The target is an endonuclease domain-containing protein from Sphingomonadales, or possibly one domain of it: MPTRDALLTSRARSLREQATGVEHKLWAKLRARQLMGAKFVRQFPAAGYIADFACREHMLIVELDGSQHFESAYDDVRTKALEAQSYTVLRFWNRDVIDNLEGVIGAIEAALLLAVQRWEERHKAGIGERAADD

The starting binder is a nanobody of 122 residues: QVQLQESGGGLVQAGDSLRLSCTTSGSLFRFFSMGWFRQAPGEEREFGASINPFGSTDYADSVKGRFTISRDNAKNTVYLQMNSLKAEDTAVYYCAAALGSAGRNRDYYDYWGQGTQVTVSS

Predicted starting complex, target first:
């Protein structure tokens, strides 16, 4: 990352503190398997990046963003790298976590449900040997 | 599974309006971001408009001010109101869906409809 710019240091610190607060707000609902029994971890290294939250059991990554980062070329490379390692990447704007935490939680629950359904479908059909080994 | 079905396409004259609809199967619609993408012959599929589960919208510069995306969660339906249509708007329009926020990137959308043709003649 570009380093020091004394002119911007105060603004950058304030933005990080807001992002940390939003991450803690979501983490309070994900920790300790309280969401559908799924184990989430924070600051998860994957594909050369650090993901905000991950559930390895369901191959789910949750990313928070306070800007339009999800639309940049860098975010495309990041997402493709994570998806190449079989992760599903969910994205939420920080504003949505602040303004509609229940809706964000509902979307994460929906993603977990779809992951379980895909595993059950592969297991039932005898396809997906990896799922059967678990 | 999640299935998307577009409707409302057709042939119109430049300056006309047209409203596209996309209906989604299943009970998870309210958690999806919905997007409209379009593809002219020989072109790549390009972003038109999106609406996330929380009502936040985004538009490509080429359609901003003319197109309006909206959603009705009770009907599992997303709409694209297209006003002041131009010949350059001629394309197959695709509805797309993803859980969470997906924005403008077509690769972030996991579910796609079959497309509906919009043809704008002068």

The site has a largely nonpolar helical face, running from target Gly103 to Leu114, which is met by binder Leu28, Phe31, Phe54 and Leu99. Beside it lies a strand, target Leu90 to Trp93, whose backbone pairs with CDR3. A more polar helix, carrying target Asp75, Asp76, Thr79 and Lys80, receives binder Asn105, Asp107 and Tyr108. Numbering is sequential along each chain and follows no antibody scheme. All structures and changes in binding described here are computed, not measured. Each mutant is built on the baseline, the best design up to that point, and every swap is in the binder.

The first mutant combines Asn52→Met, Phe54→Glu and Tyr108→Trp. Asn52 hydrogen-bonds to target Asp96, Phe54 rests against Phe92, Asp96, Asn100, Gly103 and Val104, and Tyr108 lies on Phe70, Thr79 and Arg91 while hydrogen-bonding to Asp75, Asp76 and Thr79. The predicted effect on binding is severely detrimental. No reliable pose emerges; placing a carboxylate near target Asp96 is one plausible cause.

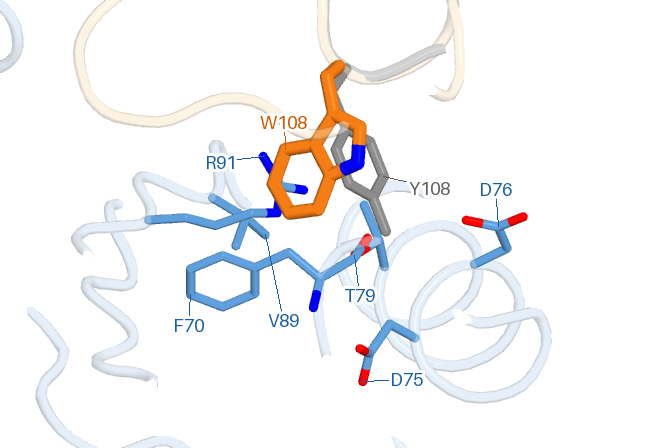
Tyr108→Trp overlaid on the earlier pose near target Phe70, Thr79 and Arg91, with the old side chain gray, the new one orange and target residues blue. Dashes in these pictures mark polar contacts in a single prediction; the description keeps to bonds found in a majority of the models.

Leu28→Ile, Gly100→Asn and Ser101→Leu come next. Leu28 touches target Ala110 and Leu114, Gly100 grazes Arg91, Phe92 and Ala107, and Ser101 pairs with the Arg91 backbone and touches Trp93. This mutant shows greatly reduced predicted binding. The model cannot place it with confidence, perhaps because larger side chains crowd CDR3 against the strand.

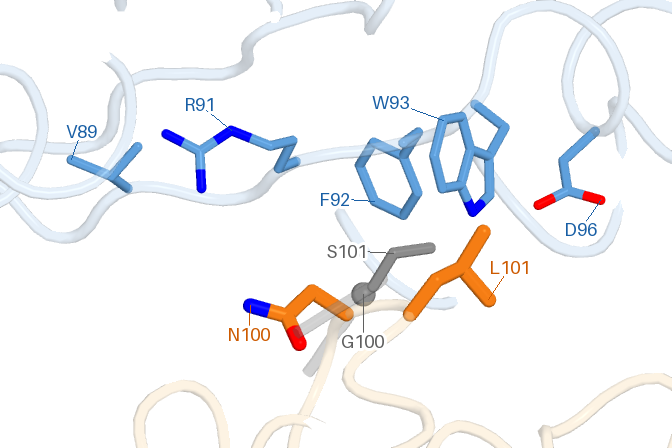
Ser101→Leu and Gly100→Asn with target Arg91, Phe92 and Trp93.

Phe31→Tyr alters a ring lying on target Gly106, Ala107 and Ala110, and is joined by Gly100→Arg at the strand and Tyr108→Asn at the polar helix. Should these swaps be made, recognition is expected to deteriorate sharply. The pose is again uncertain, though an arginine at binder position 100 would plausibly be both cramped and repelled by target Arg91.

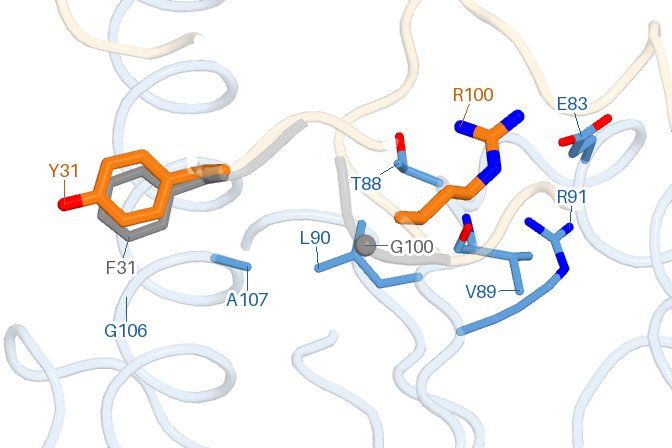
Phe31→Tyr and Gly100→Arg overlaid on the earlier pose near target Arg91 and Ala107.

Leu28→Tyr and Phe31→Trp enlarge the side chains flanking target Ala110, while Tyr108→Lys replaces the ring on Thr79. Together they yield a looser binder in the prediction. Tyr28 additionally reaches target Leu113 and Trp31 reaches Gly103, but Lys108 keeps none of the tyrosine's contacts and sits near Arg91. That uncompensated repulsion may outweigh the added packing.

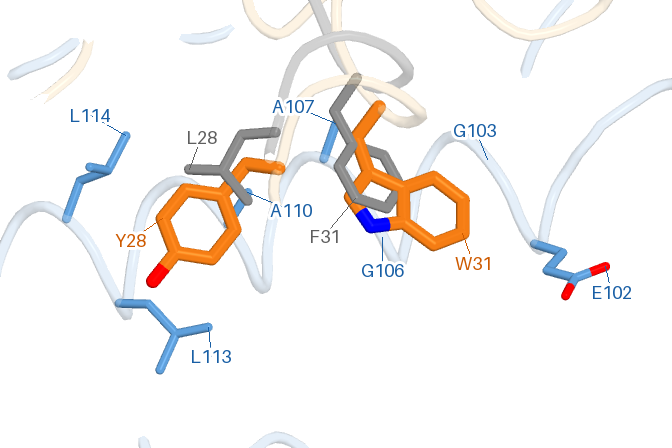
Phe31→Trp and Leu28→Tyr with target Gly103, Ala110 and Leu113.

Another mutant carries Asn52→Asp, Arg104→Lys, Tyr108→Leu and Tyr111→Ile. Besides the contacts of Asn52 and Tyr108, this involves Arg104, which packs and hydrogen-bonds against target Glu71, and Tyr111, which brushes Leu114 and Arg118. The computed effect is roughly neutral. The nanobody adopts a different pose in which, of the new residues, only Leu108 touches the target, faintly at Glu83. The contacts do not explain the result.

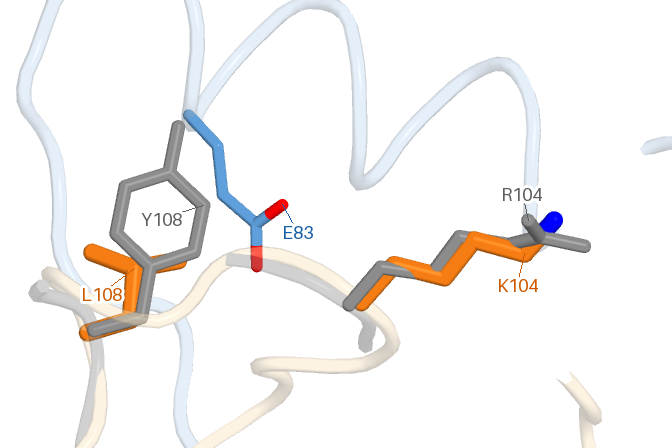
Tyr108→Leu and Arg104→Lys near target Glu83, with the old binder overlaid on the new pose.

Tyr108→Phe removes only the hydroxyl from the residue that hydrogen-bonds to target Asp75, Asp76 and Thr79. The mutant shows essentially unchanged predicted binding. Phe108 still lies on Thr79 and Arg91, but the hydrogen bonds and the Phe70 contact disappear. Those bonds apparently add little, perhaps because water satisfies such polar groups about equally well.

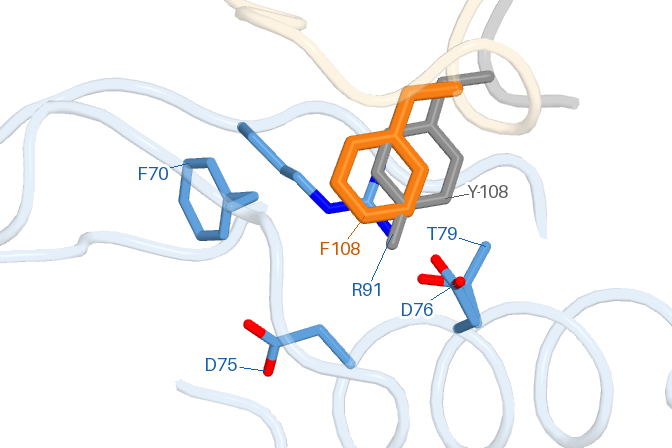
Tyr108→Phe with target Asp75, Asp76, Thr79 and Arg91.

Phe54→Gln, Tyr108→Arg and Tyr111→Gln exchange the rings near target Val104, Thr79 and Leu114, respectively, for polar side chains. With these swaps, recognition is expected to continue largely unaltered. The pose changes: Gln54 meets target Trp93 and hydrogen-bonds to the Arg91 backbone, Arg108 lies against Glu83, and Gln111 has no steady partner. The mutant therefore says little about these positions in the original pose.

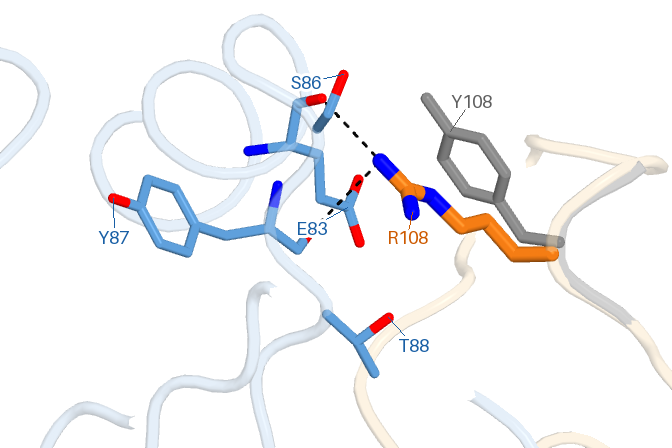
Tyr108→Arg near target Glu83, with the old binder overlaid on the new pose.

Tyr108→Arg at the polar helix is next combined with Pro53→Gln, Ala98→Lys and Arg106→Lys, at positions lacking steady target contact. The set yields a tighter binder in the prediction, and all four swaps enter the baseline. Arg108 forms a salt bridge with target Asp76 and hydrogen-bonds to Thr79 and the Asp75 backbone, which may offset its proximity to Arg91. Lys98 hydrogen-bonds to the Val89 backbone, Gln53 grazes Phe92, and Lys106 remains free. Binder Ser101 also engages Arg91 more closely, while Leu99 leaves Leu114. No single swap can be credited.

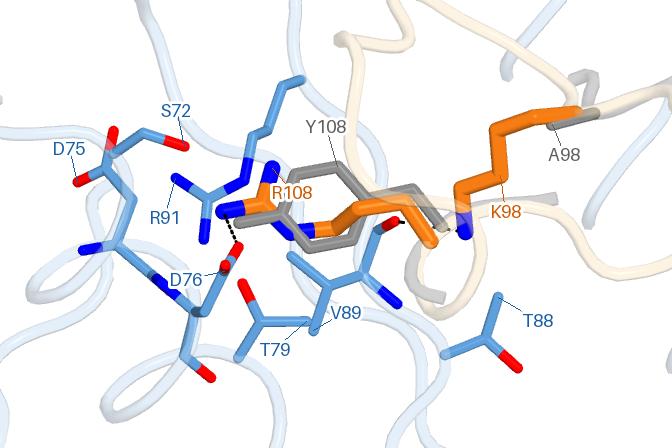
Tyr108→Arg and Ala98→Lys with target Asp76, Thr79, Val89 and Arg91.

Phe31→Leu and Phe54→Gly remove the rings on target Ala107 and Val104, while Gly100→Arg and Ser101→Ala alter the segment beside Arg91. The modelled effect on binding is strongly detrimental. No dependable pose is found, and both lost packing and crowding at the strand could be responsible.

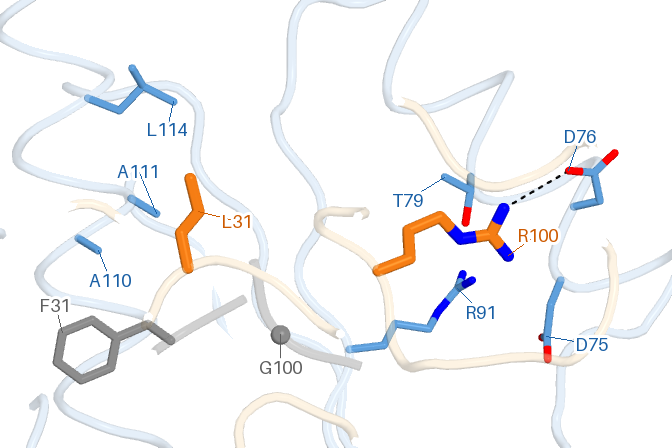
Phe31→Leu and Gly100→Arg with target Arg91, Ala110 and Leu114.

Leu99→Ile changes only the branching of a side chain resting on target Ala110 and Ala111. The mutant shows improved predicted binding and becomes the baseline. Ile99 keeps both contacts and adds Leu90 and Ala107, while binder Gln53 gains a hydrogen bond to the Gly103 backbone. Branching nearer the backbone seems to fit the space between target strand and helix better.

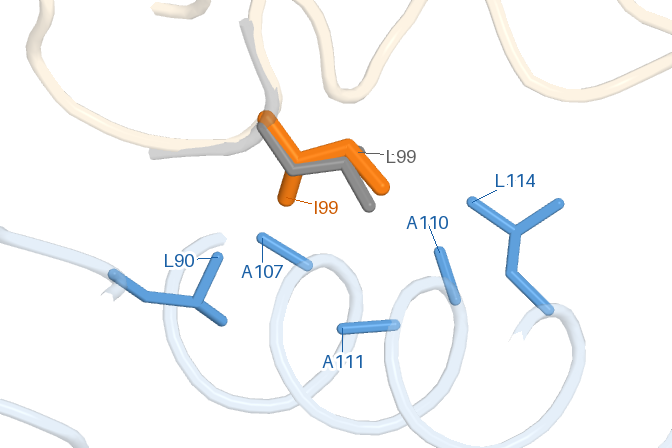
Leu99→Ile with target Leu90, Ala107, Ala110 and Ala111.

Leu28→Thr, Asp58→Asn, Lys98→Ala and Ile99→Leu follow. Leu28 covers target Ala110 and Leu114, Asp58 has no steady contact, Lys98 bonds to the Val89 backbone, and Ile99 spans strand and helix. Should these swaps be made, predicted recognition deteriorates greatly. Thr28 retains only Ala110, Leu99 only Ala111, and neither Asn58 nor Ala98 engages the target. Binder Ser101 shifts toward Trp93, and Phe54 loses Val104. Thinner nonpolar packing is a likely cause.

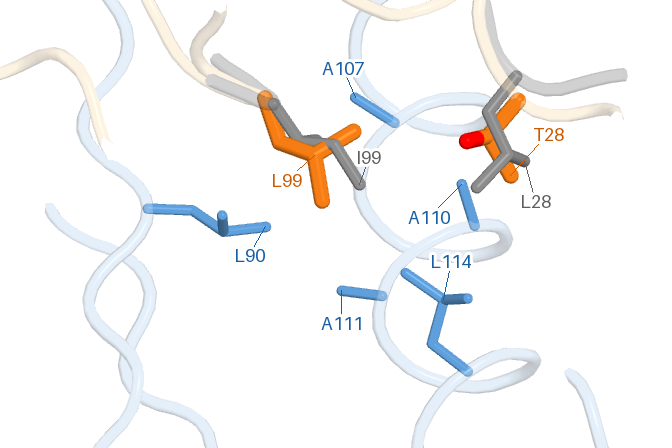
Ile99→Leu and Leu28→Thr with target Leu90, Ala110, Ala111 and Leu114.

Ser101→Arg lengthens the residue that packs on target Arg91 and pairs with its backbone. It yields a binder computed to be about equivalent to the baseline, and is not retained. Arg101 preserves the backbone pairing, lies on Arg91 and Trp93, and forms a salt bridge with Asp65. Repulsion from Arg91 may cancel these gains.

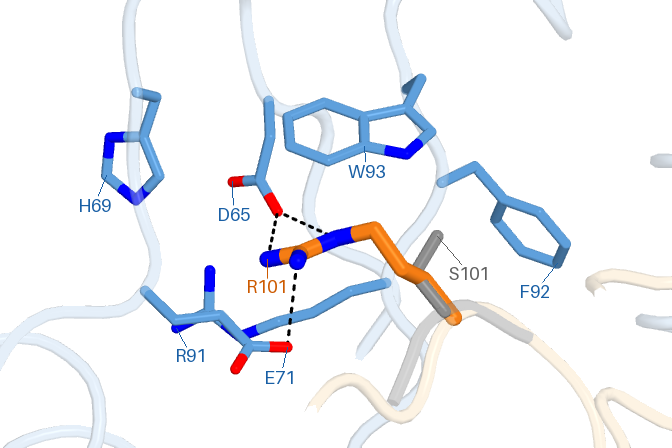
Ser101→Arg with target Asp65, Arg91 and Trp93.

Phe31→Val and Phe54→Tyr alter the rings on target Ala107 and Val104, Gly100→Phe adds bulk beside Arg91, and Asn105→Gly removes a hydrogen bond to Asp76. The predicted effect is highly detrimental. Without a trustworthy pose the cause stays open, although binder Gly100 has once more been enlarged.

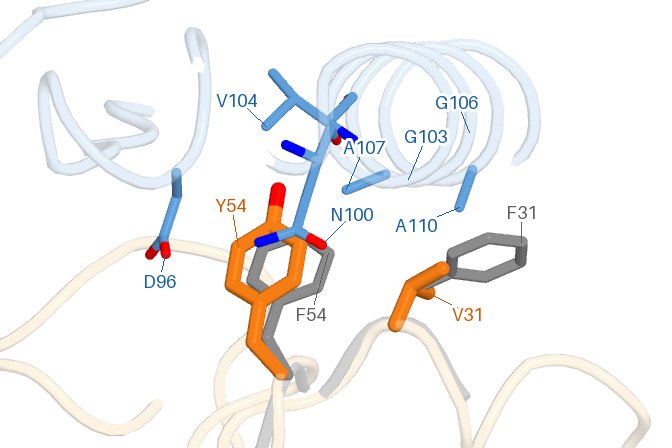
Phe54→Tyr and Phe31→Val overlaid on the earlier pose near target Asp96, Val104 and Ala107.

Ile99→Met, Gly100→Asn and Asn105→Pro affect CDR3 where it meets target Leu90 and the helical alanines, Arg91, and Asp76, respectively. This mutant shows much reduced predicted binding. Met99 keeps the isoleucine's partners and Asn100 hydrogen-bonds to the target backbone at Val89 and Arg91, but Pro105 loses Asp76, and the hydrogen bonds of binder Gln53 and Lys98 vanish. Binder Ala102 now pairs with Arg91, suggesting that the loop has been pushed out of register.

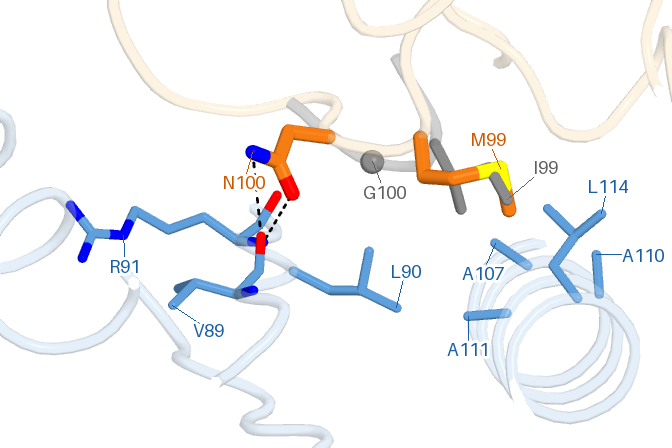
Ile99→Met and Gly100→Asn with target Val89, Leu90 and Arg91.

Leu28→Thr, Lys98→Ala and Ile99→Leu, at target Leu114, Val89 and Leu90, are now joined by Gln53→Asn, at the residue bonded to the Gly103 backbone. Given these swaps, recognition is expected to deteriorate. Asn53 keeps that bond and adds another to target Asn100, but the other three lose their contacts with Leu114, Val89 and Leu90, and binder Phe54 leaves Asp96 and Val104. The extra polar contact apparently cannot repay these losses.

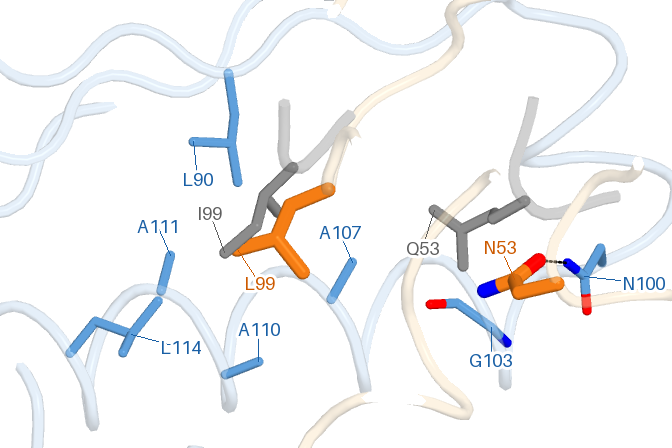
Ile99→Leu and Gln53→Asn with target Leu90, Asn100 and Gly103.

Phe31→Asn replaces the ring on target Gly106, Ala107 and Ala110, together with Ser101→Arg beside Arg91 and Asp110→Ser, which has no steady partner. These swaps yield a tighter modelled binder, and all are carried forward. Asn31 hydrogen-bonds to the Gly106 backbone while still touching both alanines, Arg101 again bridges to Asp65, and Ser110 stays free. Binder Phe32 and Tyr111 settle onto Leu114, while Lys98 releases Val89. Since Ser101→Arg alone is neutral, the gain presumably requires at least one of its companions.

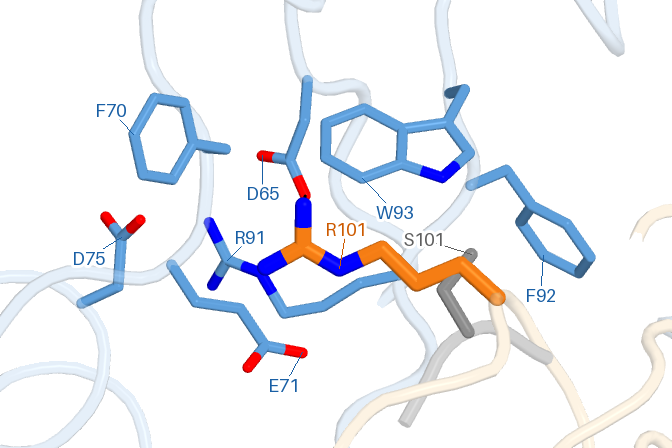
Ser101→Arg with target Asp65, Arg91 and Trp93.

Phe54→Leu and Ile99→Thr shrink the side chains on target Val104 and Leu90, and Arg108→Glu reverses a charge that, in this baseline, rests on Thr79 and pairs with Glu83. The computed effect on binding is severely detrimental. No pose is well supported, but weaker packing and an acid facing an acidic helix are both plausible causes.

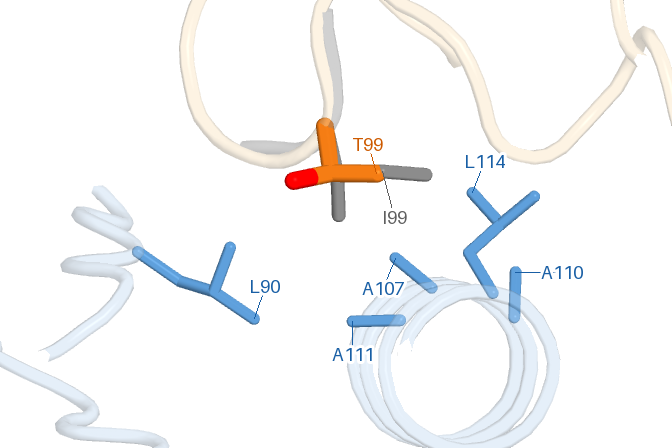
Ile99→Thr overlaid on the earlier pose near target Leu90, Ala107 and Ala111.

The best design carries Phe31→Asn, Pro53→Gln, Ala98→Lys, Leu99→Ile, Ser101→Arg, Arg106→Lys, Tyr108→Arg and Asp110→Ser. It has a confidently modelled interface and is predicted to bind far better than the starting nanobody: QVQLQESGGGLVQAGDSLRLSCTTSGSLFRNFSMGWFRQAPGEEREFGASINQFGSTDYADSVKGRFTISRDNAKNTVYLQMNSLKAEDTAVYYCAAKIGRAGRNKDRYSYWGQGTQVTVSS

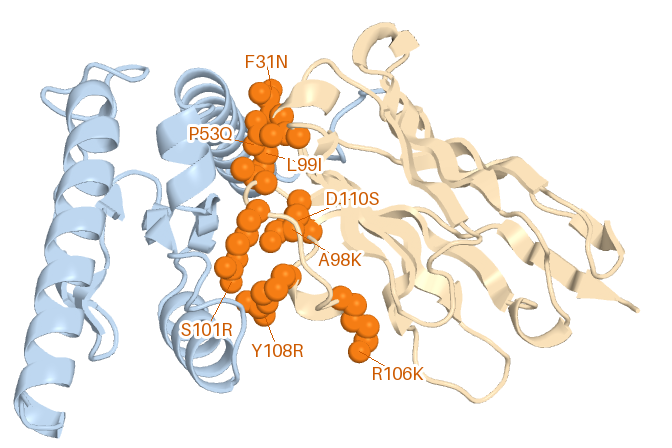
The final complex, with the target pale blue, the binder pale orange and side chains that differ from the start as orange spheres.

The predictions favor nonpolar cover on the target's helical face. The clearest preference is for binder Ile99 between target Leu90 and the helical alanines, the only swap shown to help alone. Phe54 on target Gly103 and Val104, and Leu28, Phe32 and Tyr111 around Leu114, complete this cover, while binder Asn31 and Gln53 offer amides to the backbone at Gly106 and Gly103. At the strand, the favored arrangement keeps binder Gly100 and pairs the backbone of residue 101 with target Arg91, with arginine there reaching Asp65. The polar helix accommodates binder Asn105 at Asp76 and Arg108 at Thr79 and Glu83, and does not appear to need a tyrosine hydroxyl.

On evidence from combined swaps, the predictions argue against enlarging binder Gly100, trimming the nonpolar side chains at 28 and 99, and placing acids at 54 or 108. Replacing Phe54 also appears risky, since every such mutant either adopts another pose or has no reliable one.